Sequence changes in a minibinder against a DUF982 domain-containing protein

The target was a DUF982 domain-containing protein from Hyphomicrobiales.

Target sequence: MSDWHFATPVRLTFGPSQQRMITNAWEAVEVLLRDWPGRRDHRYKLALVACQDALEGFRSGRIARKALVRAARMAGFGVSSR

Starting binder: DEEEDEERRERMMRRMWRLLMMLIEELEELIEQMSGGGGDDAEEISEMINFLFRLIIRFIEFLAELAAQ

In silico complex, binder last:
């Protein structure tokens, strides 16, 4: 049921003073819906689905994390694990 | 222990209902964008509306099933 945690955090950098530390699929969905400043393209949609899958227990947090990272990189955001 | 598990489930249910509200609010914003004239982006906005609507329905079904247990 609670397999939505990320093994390592994801820090997304949207701008010079806009950073978000994401540690699980729940936080990932919140940032995708509320604080996503880029285009919501195909990779964005895949990330949202993967994170929702993880919250529902159908997918691992690792897969959800990977999808989030891919969407952020496609959008041109900074991505680090620290 | 059993009381802690029940509290955790209730917190998860509340978080998921809050998430559902955020999905609905985002859908409403997109619908307003369509009403204001999407221009060259109308097809993309329409696709996102359909995508979010499907996600919302799926989430509602999941929450209903969870609450019935």
């Amino acid at each position: 049921m609670s397999d939505w945690h990320f093994a390592t955090p994801v820090r997304l950098t949207f701008g010079p003073s806009q950073q978000r530390m994401i540690t699980n699929a729940w936080e990932a969905v919140e940032v995708l819906l509320r604080d996503w400043p880029g285009r919501r393209d195909h990779r964005y949609k895949l990330a949202l689905v993967a994170c929702q899958d993880a919250l529902e227990g159908f997918r691992s947090g690792r897969i959800a994390r990977k999808a989030l990272v891919r969407a952020a990189r496609m959008a041109g955001f900074g991505v680090s694990s620290r | 222990d059993e009381e802690e598990d029940e509290e955790r489930r209730e917190r998860m249910m509340r978080r998921m209902w809050r998430l559902l509200m955020m999905l609905i609010e985002e859908l409403e914003e997109l619908i307003e964008q369509m009403s204001g004239g999407g221009g060259d982006d109308a097809e993309e906005i329409s696709e996102m509306i359909n995508f979010l609507f499907r996600l919302i329905i799926r989430f509602i079904e999941f929450l209903a099933e969870l609450a019935a247990q």

All structures and effects of sequence changes described here were computed predictions, not measurements.

1. The first mutant combined L30→I, F51→Q and F59→M. Predicted affinity was far lower than for the reference (the best design so far, here the starting binder), which was kept. The mutant could not be placed reliably on the target. In the reference, F51 on binder helix 2 lay against target K45, L48 and V49, F59 met target Q52, and L30 only grazed target R40. Putting a polar amide on that greasy patch at position 51 was a plausible cause, though not an isolated one.

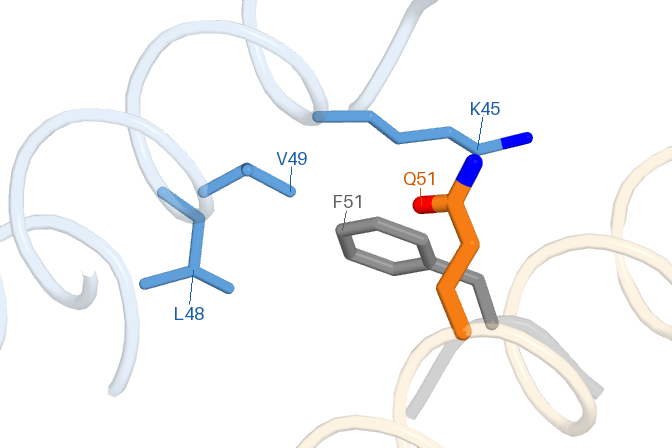
F51→Q overlaid on the reference pose near target K45, L48 and V49, with the old side chain gray, the new one orange and target residues blue. The close-ups each come from a single predicted structure, whose polar contacts are dashed; the discussion ignores those that don't recur across predictions.

2. R15→F, E26→I and E44→K gave much lower predicted affinity and were dropped. No dependable complex emerged. Binder R15 had rested on target W26, while binder E26 and E44 had formed salt bridges with target R40 and R39. Removing both acids and adding a lysine beside those arginines may have been unfavorable, but the blame could not be assigned to one replacement.

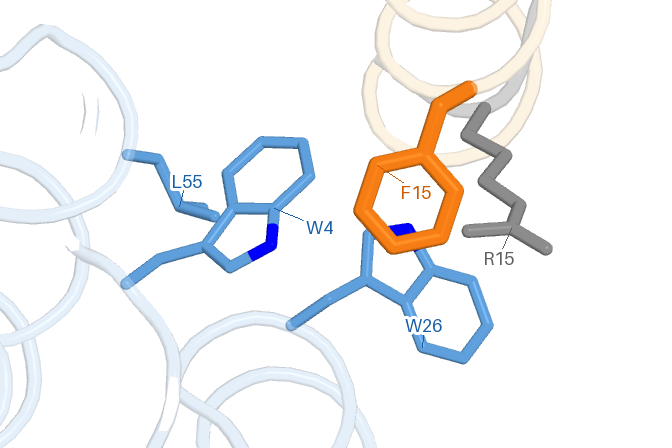
R15→F with target W4, W26 and L55.

3. With R14→A, predicted affinity was essentially unchanged, and the reference stayed. Neither side chain at this helix 1 position made lasting contact with the target, so there was apparently little to lose.

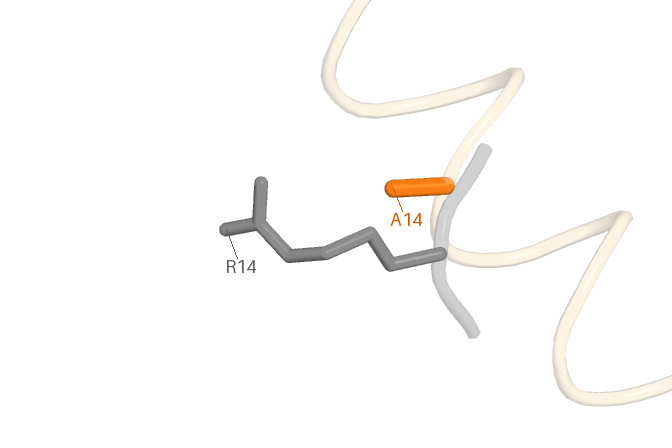
R14→A, with no target residue near enough to draw.

4. R15→I, E25→Q and L66→F together left predicted affinity about level and were not kept. Binder I15 retained the contact with target W26 and also reached W4. At binder position 25, the salt bridge to target R34 became a hydrogen bond, and position 66 stayed clear of the interface. Elsewhere, binder R18 took up a contact with target W26 as M16 lost one, and F59 reached target E56. These gains and losses may have canceled.

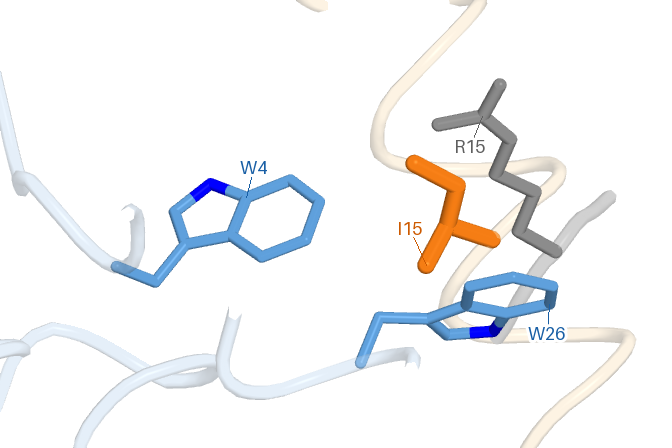
R15→I with target W4 and W26.

5. M16→F raised predicted affinity, and this mutant became the reference. The methionine on helix 1 had touched only target W26, whereas the phenylalanine reached W4, W26 and L55. A broad, rigid ring probably covered this aromatic and aliphatic patch better than a thin, flexible chain. Binder F59 also gained a contact with target E56.

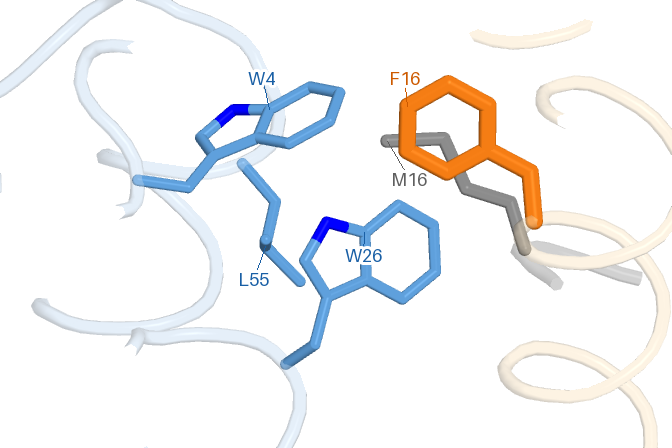
M16→F with target W4, W26 and L55.

6. For R58→Y, predicted affinity was far lower, and the replacement was discarded. The binding pose became uncertain. R58 on binder helix 2 had formed salt bridges with target D53 and E56, acids well matched to a long, positive side chain. Tyrosine offered no charge, and its bulky ring may also have fitted poorly there.

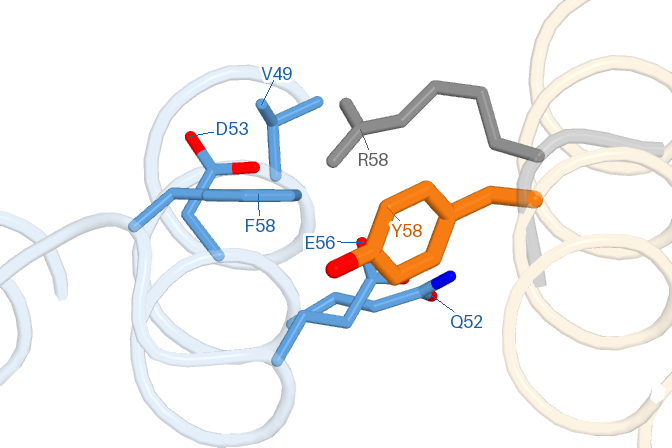
R58→Y overlaid on the reference pose near target Q52, D53 and E56.

7. Predicted affinity was higher with L52→Y, which was carried forward. The leucine on helix 2 had only brushed target L48. The tyrosine lay against target L33 and L48 and hydrogen-bonded to R40 and Y44, suggesting that its ring filled unused hydrophobic space while its hydroxyl found polar partners at the edge. Binder R15 also gained a backbone hydrogen bond with target W26, while the salt bridge from binder E44 to target R39 disappeared.

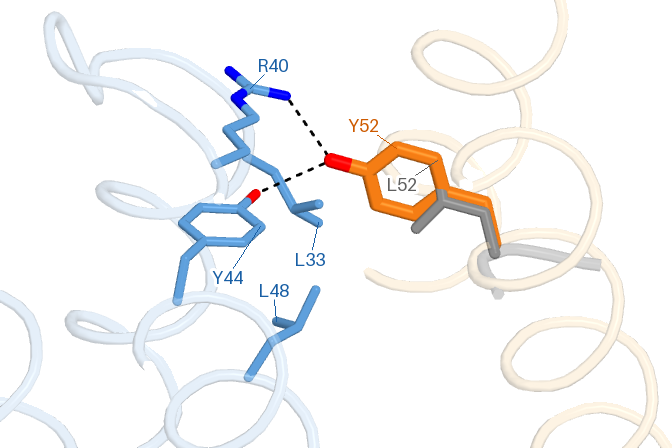
L52→Y with target L33, R40, Y44 and L48.

8. The combination L55→F, R58→Y and F62→V had far lower predicted affinity and was set aside. It yielded no trustworthy pose. Binder L55 had sat against target L48 and Q52, with a backbone hydrogen bond to the latter, and F62 had covered target E56. Since R58→Y had been very damaging alone, it could have accounted for the whole result, which said little about the other replacements.

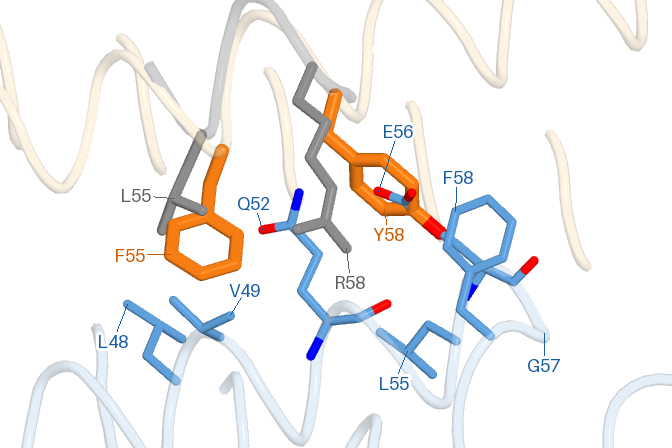
L55→F and R58→Y overlaid on the reference pose near target L48, V49, Q52 and E56.

9. R15→M, M22→L and G36→A gave higher predicted affinity and a new reference. Binder M15 preserved arginine's contacts with target W26, including the backbone hydrogen bond, without the charge. Binder M22 had touched target W26, E30 and R34, while L22 settled against E30 and the hydrophobic L33. Position 36 made no lasting contact, though alanine generally stabilizes a helix better than glycine. Binder L19 also reached target E30, and E44 regained its salt bridge to target R39. Any of these replacements could have contributed.

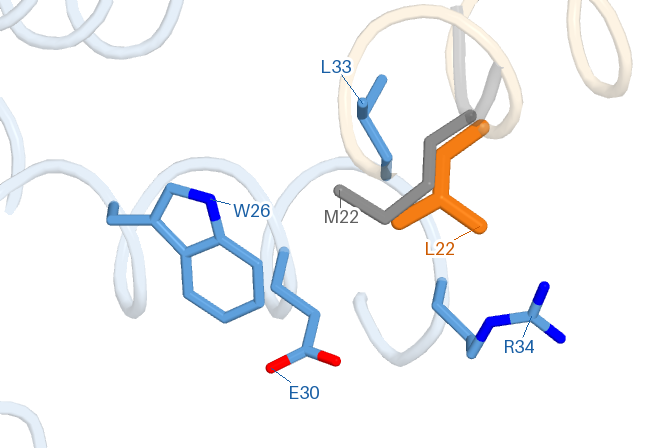
M22→L with target W26, E30, L33 and R34.

10. Predicted affinity fell steeply with F51→Q, L55→H and R58→K, so the reference stood. No reliable placement was found. Binder F51 and L55 had together covered target K45, L48, V49 and Q52, and both became more polar. Lysine kept the charge facing target D53 and E56, albeit with less reach. Weakening the hydrophobic face of helix 2 seemed the likelier explanation, but the effects were not separated.

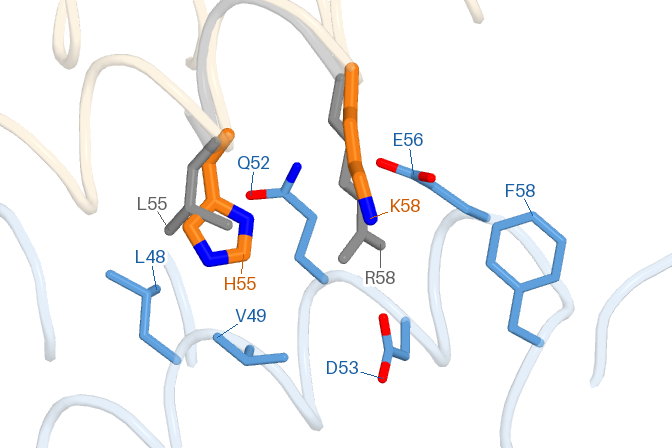
L55→H and R58→K overlaid on the reference pose near target L48, Q52, D53 and E56.

11. L23→R alone made predicted affinity much lower and was rejected. The leucine on helix 1 had nestled against target L33. Arginine still touched L33 and added a hydrogen bond to target Q52, and binder M48 reached target R40. However, binder L22 lost target L33, and binder E25 lost its salt bridge to target R34. The cost of burying a charge in a hydrophobic spot probably outweighed the new hydrogen bond.

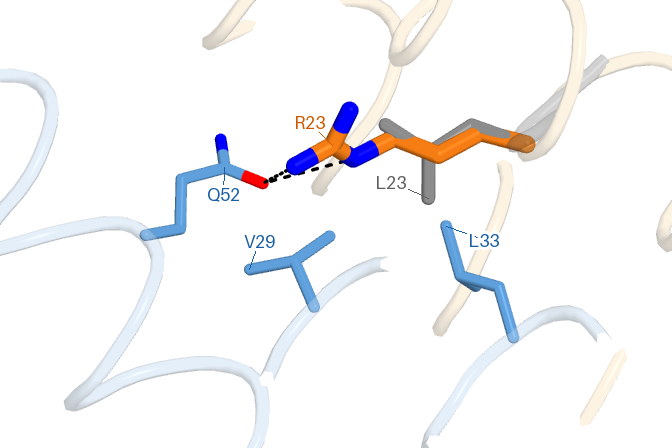
L23→R with target V29, L33 and Q52.

12. A mutant carrying L22→M, E26→V and R58→H matched the reference fairly closely in predicted affinity and was not adopted. Binder M22 added target W26 and R34 to the contacts leucine had made. Binder V26 still touched target L33 but lost the salt bridge to R40. Binder H58 exchanged arginine's salt bridges for a hydrogen bond and close contact with target E56. Nearby, binder L19 shifted from target E30 to Q52, F62 reached target F58, and M15 and F16 lost some interactions with target W26. Those salt bridges were thus dispensable in this combination, suggesting that tyrosine's problem at position 58 went beyond lost charge.

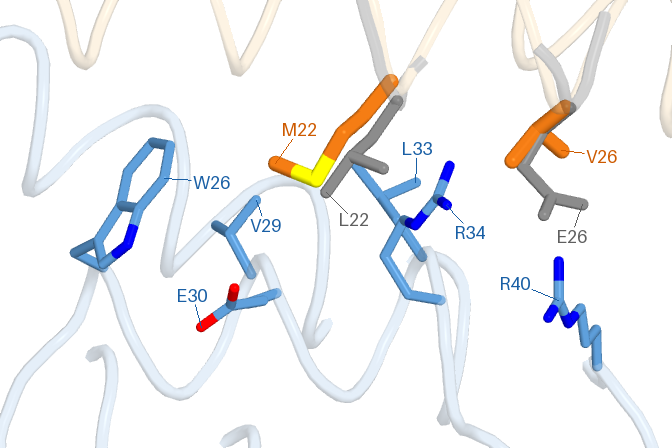
L22→M and E26→V with target W26, E30, L33, R34 and R40.

13. With G39→N, E47→D and F59→A, predicted affinity was higher, and all were kept in the new reference. Binder position 39 remained away from the target, and D47 only skimmed target K45. Binder F59 had pressed against target Q52 and E56, which alanine scarcely reached. Helix 1 residues picked up contacts in that area: F16 with target E56, L19 with Q52 and M15 with L55. In exchange, F16 left target W26, L19 left V29, and M15 lost its backbone hydrogen bond. Removing the ring may have let helix 1 settle differently, although F59→A was not tried alone.

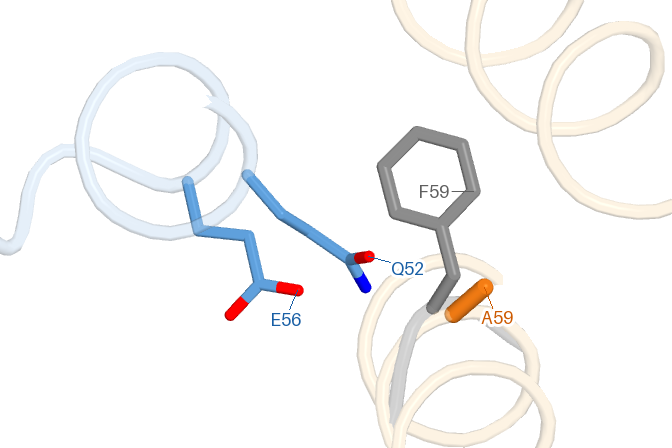
F59→A with target Q52 and E56.

14. R18→Q made no appreciable difference to predicted affinity, and the reference was retained. Binder R18 had leaned on target W26 while sitting close to the like charge of target R34. Glutamine kept the W26 contact without that repulsion, but binder L22 lost contact with R34, possibly offsetting any benefit.

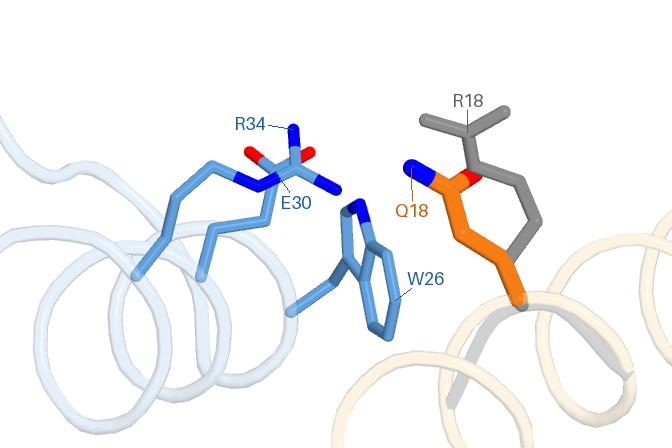
R18→Q with target W26, E30 and R34.

15. Predicted affinity stayed about the same with E2→D, R14→A and I57→G, and none was carried forward. These binder positions had no persistent target contacts before or after. Glycine within helix 2 could cost folding stability, but no penalty was evident here.

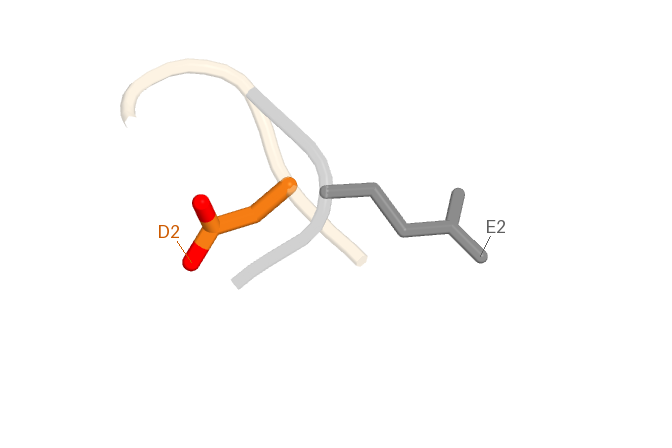
E2→D, with no target residue near enough to draw.

16. E26→Q was neutral for predicted affinity and was not kept. The binder's glutamate had touched target L33 and formed a salt bridge with R40. Glutamine retained the L33 contact and hydrogen-bonded to both R40 and the L33 backbone, which apparently made up for the missing charge.

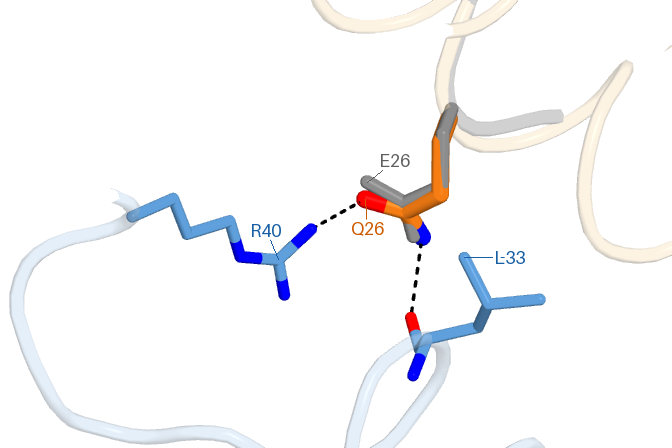
E26→Q with target L33 and R40.

17. After M13→F, predicted affinity hardly moved, leaving the reference in place. Neither residue engaged the target consistently. The same replacement had helped at binder position 16, about a helical turn away, probably because the ring there had a target surface to cover.

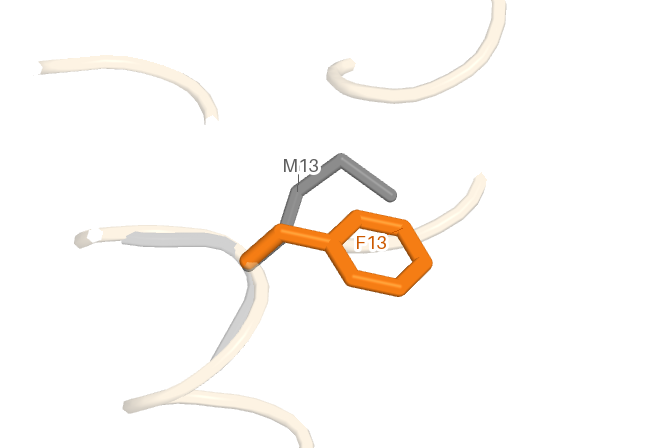
M13→F, with no target residue near enough to draw.

18. R8→N, F51→D and F62→I resulted in far lower predicted affinity and were dropped. The complex could not be modelled with confidence. Binder R8 had been outside the interface, F62 had rested on target E56, and F51 had covered target K45, L48 and V49. Aspartate would have put a charge against hydrophobic side chains, a likely penalty even with K45 nearby. Every mutant with a polar residue at position 51 fared badly, though each carried other replacements too.

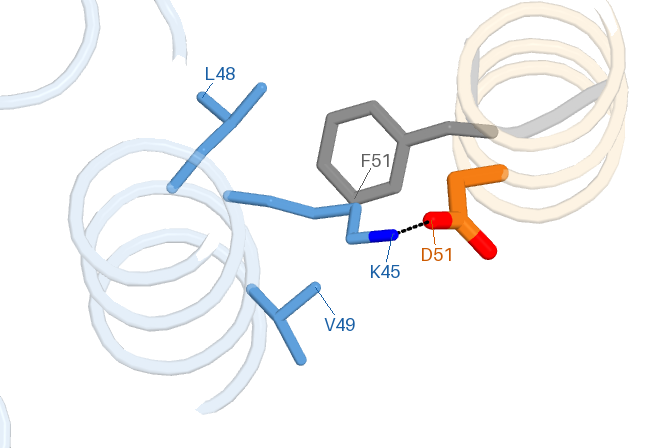
F51→D with target K45, L48 and V49.

The best design overall was mutant 13, with a confidently modelled interface and far higher predicted affinity than the starting binder. It carried R15→M, M16→F, M22→L, G36→A, G39→N, E47→D, L52→Y and F59→A.

Final binder: DEEEDEERRERMMRMFWRLLMLLIEELEELIEQMSAGGNDDAEEISDMINFYFRLIIRAIEFLAELAAQ

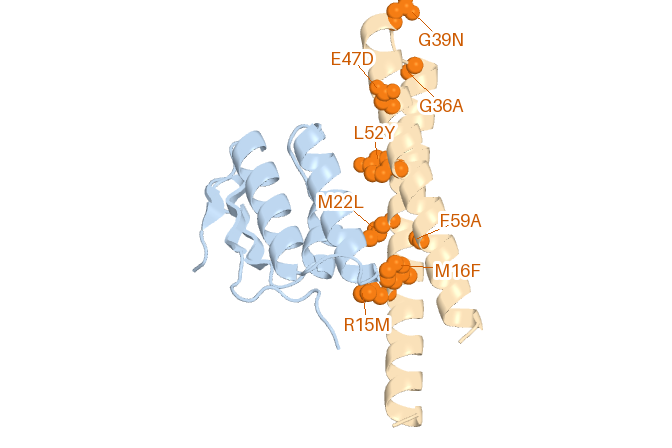
The final complex, with the target pale blue, the binder pale orange and side chains that differ from the start shown as orange spheres.

For this target, the predictions favored a largely hydrophobic face built from both binder helices. On helix 1, that meant M15, F16 and L19 around target W4, W26 and L55, with L22 and L23 against target L33. On helix 2, it meant F51 and L55 over the target's L48 and V49 region, and Y52 combining a ring against target L33 and L48 with hydrogen bonds to R40 and Y44. Phenylalanine at binder position 16 and tyrosine at 52 were the gains shown individually, while alanine at 59 was favored only as part of a combination.

The polar rim was more forgiving. Binder position 26 accepted glutamate or glutamine beside target R40, and position 58 suited arginine facing target D53 and E56, with histidine tolerated in one combination. The predictions argued against arginine at binder position 23, tyrosine at 58 and, less directly, polar or charged residues at 51. Replacements confined to positions away from the target offered no predicted gain.